The target was the Stage 0 sporulation protein A homolog from Eubacteriales, possibly a single domain of it.

Target sequence: MDNEKTVLIIDNGSEIIYNLKLVLWNLGCMIYESGKEDESITYIVTKKPEIIFISLDTAKTDDFALLHKIRELHDCLLIVYSNGISREELEHCINASVNEVLLNPEAQLERLRKLVSS

Starting nanobody, numbered sequentially along the chain: QVQLQESGGGLVQAGGSLRLSCAASGTTLSKRYSGWYRQAPGKEREFVATILWLESTFYADSVKGRFTISRDNAKNTVYLQMNSLKPEDTAVYYCAVGPEGGKSGRNKWDYWGQGTQVTVSS

Co-folded model of the target and the binder:
Amino acid sequence: MDNEKTVLIIDNGSEIIYNLKLVLWNLGCMIYESGKEDESITYIVTKKPEIIFISLDTAKTDDFALLHKIRELHDCLLIVYSNGISREELEHCINASVNEVLLNPEAQLERLRKLVSS
Amino acid sequence: QVQLQESGGGLVQAGGSLRLSCAASGTTLSKRYSGWYRQAPGKEREFVATILWLESTFYADSVKGRFTISRDNAKNTVYLQMNSLKPEDTAVYYCAVGPEGGKSGRNKWDYWGQGTQVTVSS
């Protein structure tokens, strides 16, 4: 069983990042985290994470240009998380080939377990 | 090679229910997002519902609370349960699937079905 996934979390200051980290750590993930575009790009290039989580607020940087740039740089599972999402925001995520949108991720243990196990 | 086959459309009285199915062949749906769109005569195709990789669901405001999208990975089929149907729901309904998960998609939707007619009489 290979359950040690490399995960990058991109979040520019949300409070829910701590709970996401704890869940992913308990699931056996190797976690890197970043709050800035340049650092995020460095981690993507050097660590080649299997899964990227990005908060919606961070994904919206420069009218979603950051989200598109991340997808362009790396083929991986790309997950946006938030406490809520509008239809327009969802369409931007789909246009950037986001694989999943997790609402209230601290309450999503079974979904996170399924994602890590895949 | 990838084919999406819709079924379950038809004529129904207002207030009735229908369940649409979209069976996929040539690919697996469990690692793709899927959705339903509809197009009424003289109108542009409009979003109805989507289901993402881990089964998060999202709906157009006009159908929220009445329609439910779901996916059966074992049957490689996505469904749209349509309750409390209104004449305004009359349209051709298309299923669509997005790019394979973990890959950079070039299109929002890679494949579309042929459509199934839903007609709601008043």
């Amino acid at each position: 069983m290979d359950n040690e996934k490399t995960v990058l979390i991109i979040d520019n200051g949300s409070e829910i990042i701590y709970n996401l980290k704890l869940v992913l750590w308990n699931l056996g993930c190797m976690i890197y985290e970043s709050g800035k575009e340049d650092e995020s790009i460095t981690y993507i290039v050097t660590k080649k994470p299997e899964i990227i989580f990005i908060s919606l607020d961070t994904a919206k940087t420069d009218d979603f240009a950051l989200l598109h740039k991340i997808r362009e740089l790396h083929d991986c599972l790309l997950i946006v998380y938030s406490n809520g999402i509008s239809r327009e925001e969802l369409e931007h995520c789909i246009n950037a080939s986001v694989n999943e949108v997790l609402l209230n991720p601290e309450a999503q243990l079974e979904r996170l377990r399924k994602l890590v196990s895949s | 090679q990838v084919q999406l086959q819709e079924s379950g459309g038809g004529l129904v009285q207002a207030g009735g229910s229908l369940r649409l199915s979209c069976a996929a062949s040539g690919t697996t749906l469990s690692k793709r997002y899927s959705g339903w769109y509809r197009q009424a005569p003289g109108k542009e195709r409009e979003f109805v519902a989507t289901i993402l990789w881990l089964e998060s669901t999202f709906y157009a405001d006009s159908v929220k609370g009445r329609f439910t999208i779901s996916r059966d990975n074992a049957k490689n089929t996505v469904y749209l349960q349509m309750n409390s149907l209104k004449p305004e729901d009359t349209a051709v309904y298309y299923c669509a699937v997005g790019p394979e998960g973990g890959k950079s998609g070039r299109n929002k939707w890679d494949y579309w079905g042929q459509g199934t007619q839903v007609t709601v009489s008043s």

Every structure and outcome described here came from computation, so the verdicts reflect predictions and not measured affinities.

The first step combined Ser56→Tyr in the binder's CDR2 with Ser104→Glu in CDR3, and predicted binding was weaker than for the starting design. Ser56 had hydrogen-bonded to the target's Glu100, Arg111 and Val101 backbone, while Ser104 had rested against Arg71 and hydrogen-bonded to Asp75. The variant could not be placed reliably on the target. A bulky ring may have crowded the first site, or a carboxylate may have been repelled by Asp75 at the second. The starting design remained the incumbent, the best design so far.

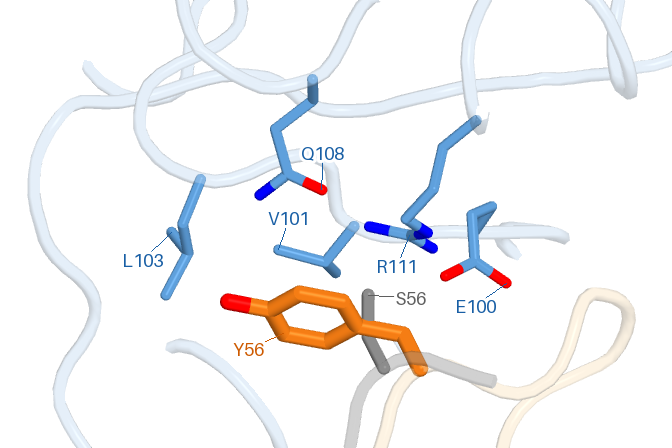
Ser56→Tyr near the target's Glu100, Val101 and Arg111, with the old side chain gray, the new one orange and target residues blue. Only one of the repeated predictions is pictured each time, with dashes for its possible hydrogen bonds; the text follows the consensus of the predictions, so the two can differ.

Next came Gly102→Pro with Ser104→Glu, both in CDR3. The pair was computed to be unfavorable and gave no trustworthy pose. Gly102 had shared a backbone hydrogen bond with the target's Cys76. Proline restricts the backbone and has no amide hydrogen to donate, so it could have disrupted that pairing, although the glutamate may also have been responsible.

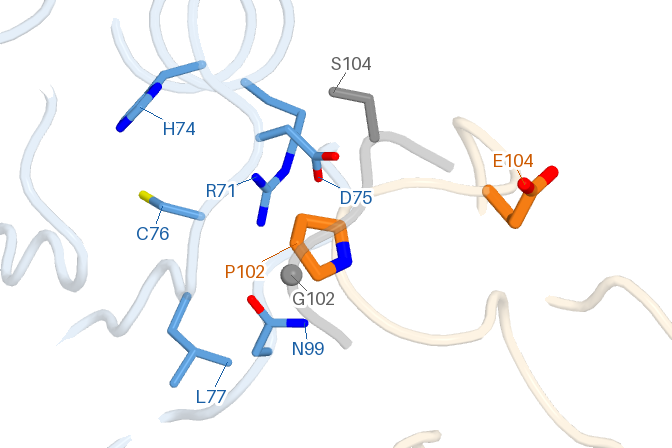
Gly102→Pro and Ser104→Glu near the target's Arg71, Asp75 and Cys76.

With Trp53→Arg and Leu54→Lys in CDR2, predicted binding was reduced. Trp53 had lain against the target's Leu77 and Asn99, and Leu54 against Glu100, Arg111, Lys114 and Leu115. The variant's placement was uncertain. Two positive charges were plausibly poor substitutes for hydrophobic side chains on a surface that already carried arginine and lysine.

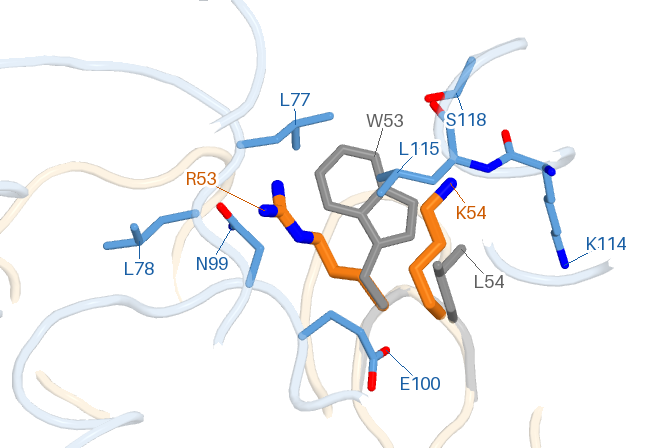
Trp53→Arg and Leu54→Lys laid onto the earlier design's pose, near the target's Leu77, Asn99, Lys114 and Leu115.

The single mutation Ser56→Ala was inferior by the score and likewise left the pose unresolved. Alanine is essentially serine without its hydroxyl, so crowding was an unlikely cause. The result suggested that the hydrogen bonds to the target's Glu100, Arg111 and Val101 helped to anchor CDR2.

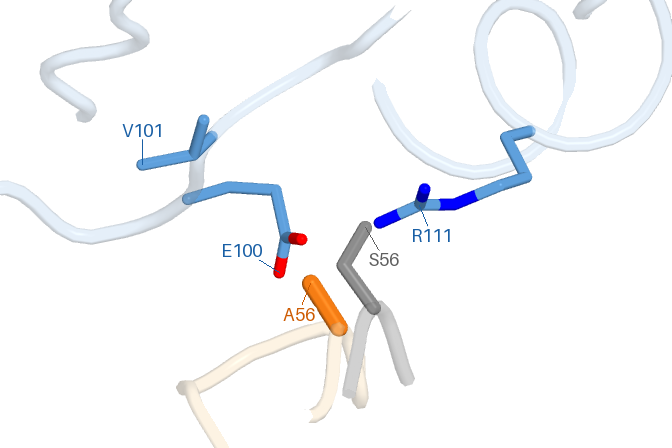
Ser56→Ala beside the target's Glu100, Val101 and Arg111.

Leu54→Thr together with Ser56→Lys made predicted binding much weaker, with no dependable model of the complex. Threonine offered less nonpolar surface than leucine to the target's Arg111 and Leu115, and lysine replaced a compact hydroxyl with a long, positive side chain near Arg111. Either mutation could have accounted for the loss.

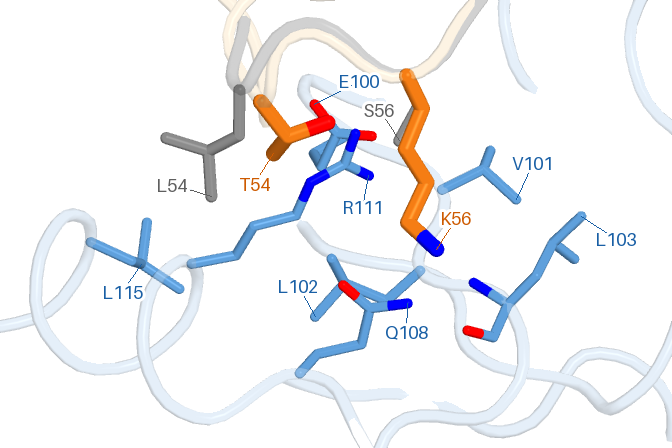
Leu54→Thr and Ser56→Lys laid onto the earlier design's pose, near the target's Glu100, Arg111 and Leu115.

In CDR1, Tyr33→Arg was computed to be favorable. The tyrosine had simply leaned on the target's helical Ile94. Arginine kept that contact and added a hydrogen bond to the Ile94 backbone, while the binder's Phe58 gained a contact with Leu103. Arginine's aliphatic stem can pack while its tip donates hydrogen bonds, which may explain the gain. This variant became the incumbent.

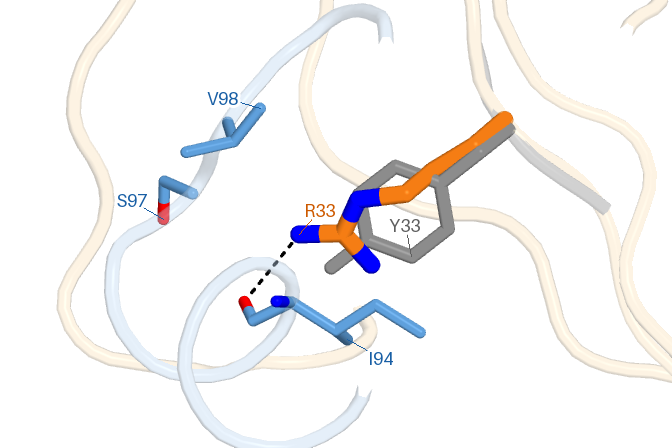
Tyr33→Arg near the target's Ile94, Ser97 and Val98.

The following step paired Glu55→Arg in CDR2 with Gly105→Thr in CDR3. It was far inferior by the score, and no reliable pose emerged. In the incumbent, Glu55 had only grazed the target's Glu100 and Arg111, and Gly105 had only brushed Ser97, so those contacts did little to explain the drop. Charge reversal near Arg111 and Lys114 was one possible cause, and the loss of glycine's backbone freedom was another.

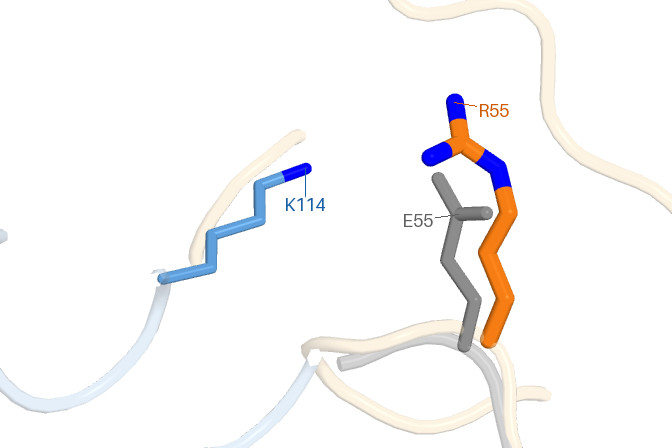
Glu55→Arg near the target's Lys114.

Ser104→Arg greatly improved predicted binding. Serine had touched the target's Arg71 and formed a hydrogen bond from its backbone to Asp75. Arginine retained both, added a salt bridge with Asp75, packed against Glu72 and hydrogen-bonded to the Glu72 backbone. Elsewhere, the binder's Gly102 gained a hydrogen bond to Asn99, while Leu54 lost contact with the target's Lys114 and Lys108 with its Asn95. A long, positive side chain appeared to suit this acidic patch, consistent with the earlier setbacks involving glutamate here. Arg104 joined Arg33 in the incumbent.

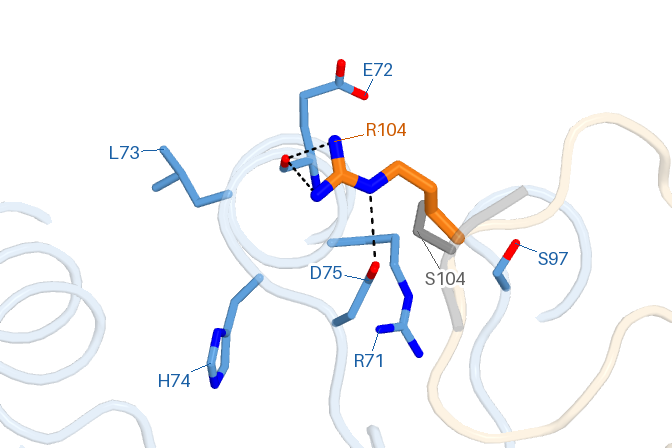
Ser104→Arg beside the target's Arg71, Glu72 and Asp75.

At the neighboring position, Gly105→Arg led to weaker predicted binding. In the current model, the glycine backbone had hydrogen-bonded to the target's Ser97, whereas arginine only skimmed Ser97 and Arg71. Some contacts appeared elsewhere, but the binder's Arg104 left the target's Arg71 and Gly102 lost its bond to Asn99. Taken with the threonine variant, this suggested that the loop needed glycine's small size or flexibility.

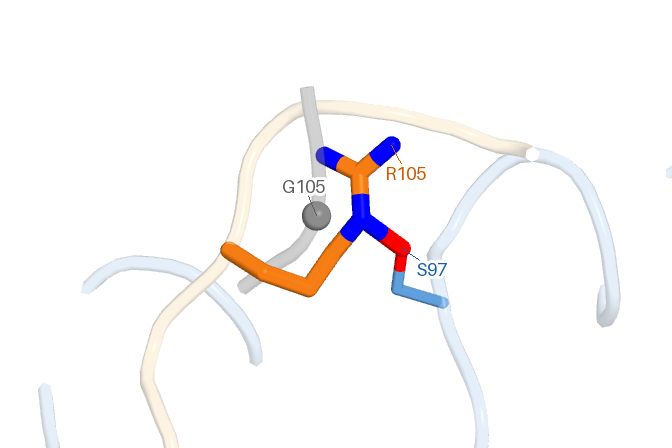
Gly105→Arg near the target's Ser97.

Phe58→Ile in CDR2 was computed to be strongly unfavorable. The phenyl ring had spanned a hydrophobic patch formed by the target's Ile85, Leu90 and Val101, of which isoleucine reached only Leu90. The binder's Trp53 also traded contacts with Asn99 and Glu100 for ones with Leu115 and Ser118. Hydrophobicity alone seemed insufficient without the reach and flat shape of the ring.

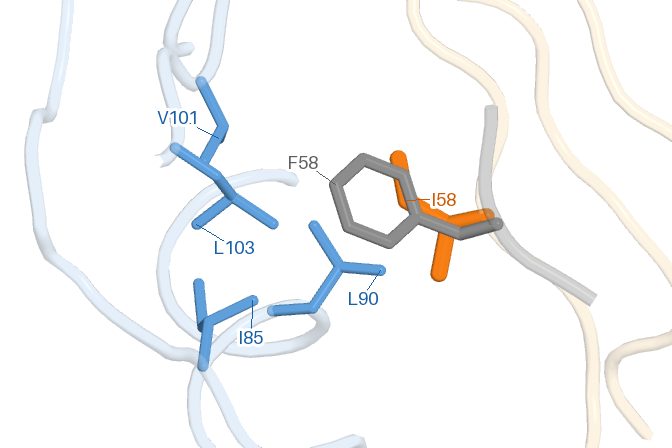
Phe58→Ile beside the target's Ile85, Leu90, Val101 and Leu103.

Ser56→Tyr then returned on its own, and predicted binding was sharply reduced. The hydrogen bonds to the target's Glu100, Arg111 and Val101 gave way to packing against Leu103. The whole nanobody shifted, taking its Leu52 away from Glu100 and Val101 and its Trp53 away from Leu77, and the new contacts did not compensate. Alongside the alanine and lysine variants, this implied that the site needed both a hydroxyl and a short side chain to hold it in place.

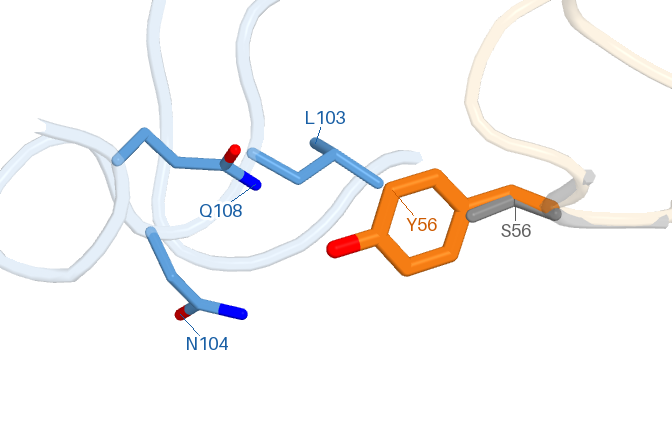
Ser56→Tyr with the old binder laid onto the new pose, near the target's Leu103, Asn104 and Gln108.

Predicted binding was also much weaker after Trp53→Ser. Serine preserved the backbone pairing with the target's Asn99 and even added a hydrogen bond to that residue. However, the packing on Leu77 and a backbone hydrogen bond to Glu100 disappeared, as did the bond from the binder's Gly102 to Asn99. An extra polar contact apparently could not replace the broad nonpolar face of the indole.

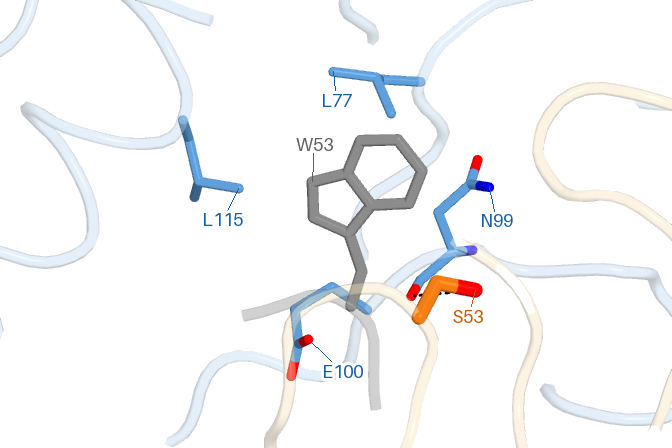
Trp53→Ser near the target's Leu77, Asn99 and Glu100.

Phe58→Trp was inferior to the incumbent by the score. The larger ring kept the contacts with the target's Ile85, Leu90 and Val101 and also reached Leu103. Meanwhile, the binder's Trp53 gained Leu115 but lost its packing on Asn99 and its hydrogen bond to Glu100. The added bulk may have nudged CDR2 out of its preferred position, a reminder that more contacts at one residue need not improve the whole interface.

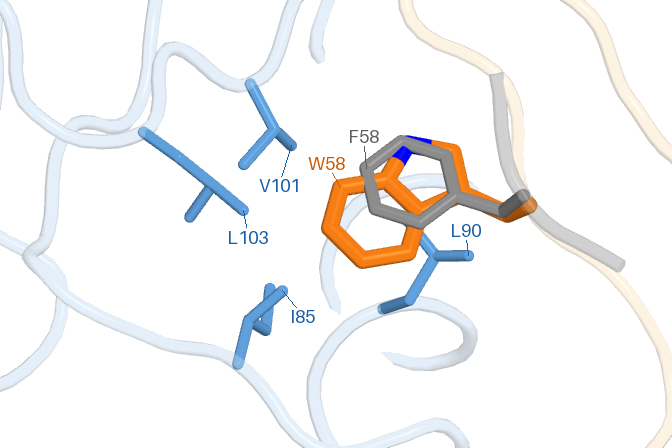
Phe58→Trp beside the target's Ile85, Leu90, Val101 and Leu103.

In CDR3, Gly101→Pro was computed to be unfavorable. Both residues made only glancing contact with the target's Leu77 and Asn99, so the effect was probably indirect. The binder's Gly102 lost its bond to Asn99 and Arg104 exchanged Arg71 for His74, although Lys103 gained a salt bridge with Asp75. Proline may have held the loop in a less suitable shape.

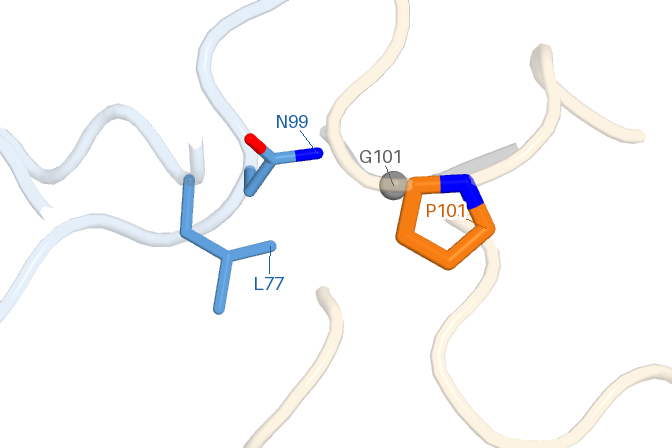
Gly101→Pro near the target's Leu77 and Asn99.

Leu54→Gly with Phe58→Leu greatly reduced predicted binding. Glycine kept a backbone hydrogen bond to the target's Glu100 but gave up the one to Arg111, along with all of leucine's packing on Glu100, Arg111 and Leu115. Leu58, like isoleucine before it, reached only Leu90. The binder's Trp53 also lost its backbone bonds to Asn99 and Glu100. Shrinking both side chains probably loosened CDR2, though their separate effects could not be distinguished.

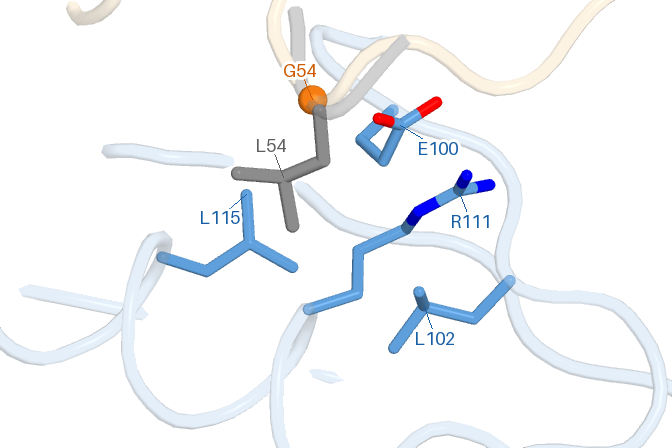
Leu54→Gly near the target's Glu100, Arg111 and Leu115.

Thr50→Ile in CDR2 with Asn107→Glu in CDR3 was superior by the score. Thr50 had made no consistent contact, whereas isoleucine packed against the target's Ile94. Position 107 had no persistent contact before or after. The new hydrophobic packing was the more visible explanation, but neither mutation was tested alone, and both were carried forward.

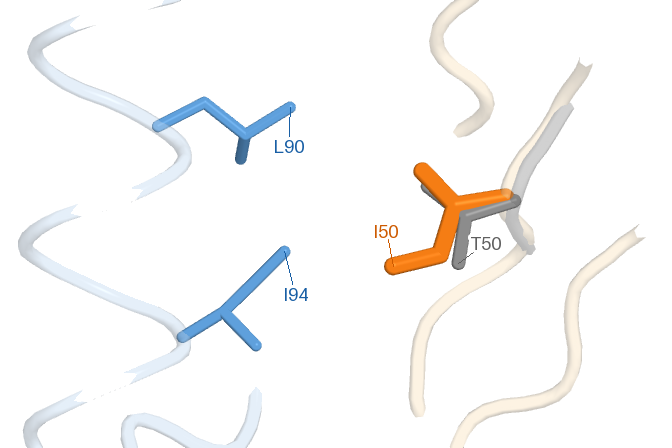
Thr50→Ile near the target's Leu90 and Ile94.

That variant was the best design overall. It carried Tyr33→Arg, Thr50→Ile, Ser104→Arg and Asn107→Glu, its modelled interface was confident, and its predicted binding was far stronger than that of the starting nanobody.

Final sequence: QVQLQESGGGLVQAGGSLRLSCAASGTTLSKRRSGWYRQAPGKEREFVAIILWLESTFYADSVKGRFTISRDNAKNTVYLQMNSLKPEDTAVYYCAVGPEGGKRGREKWDYWGQGTQVTVSS

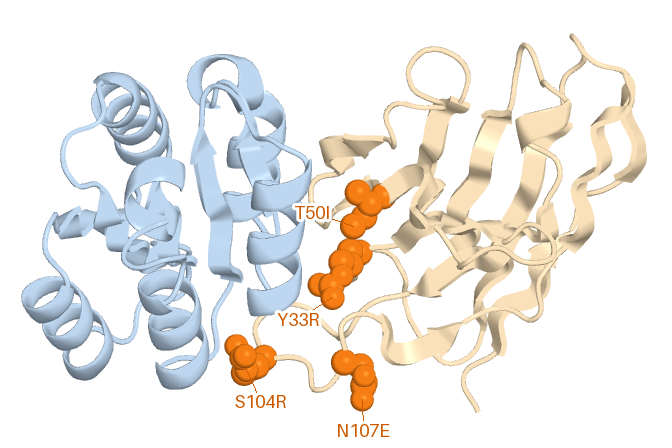
The whole final complex, with the target pale blue, the binder pale orange and the side chains that differ from the start shown as orange spheres.

Against this target, the predictions favored an interface built around CDR2, lying along the target's Asn99 to Val101. The binder's Ser56 supplied a small hydroxyl for Glu100, Val101 and Arg111. Trp53 supplied a large aromatic face for Leu77, and Phe58 a ring of the right size for the patch of Ile85, Leu90, Val101 and Leu103. Leu54 provided nonpolar packing against Arg111 and Leu115, though it was only ever changed alongside another residue.

Around that core, the predictions favored arginine at binder position 33, with Ile50 beside it on the target's Ile94. They strongly favored arginine at binder position 104, near the target's acidic Glu72 and Asp75. Its salt bridge was absent from the final model, where packing on Arg71 and Glu72 remained, so the benefit may not have depended on that one bond. The glycines at binder positions 101, 102 and 105 appeared worth keeping, probably because they let CDR3 bring its backbone to the target's Cys76, Ser97 and Asn99.

The predictions disfavored replacing the binder's Ser56, shrinking Trp53, making Phe58 smaller or larger, and adding bulk or rigidity at those glycines. On the weaker evidence of paired mutations, they also argued against positive charges at binder positions 53 to 56 and a negative charge at 104.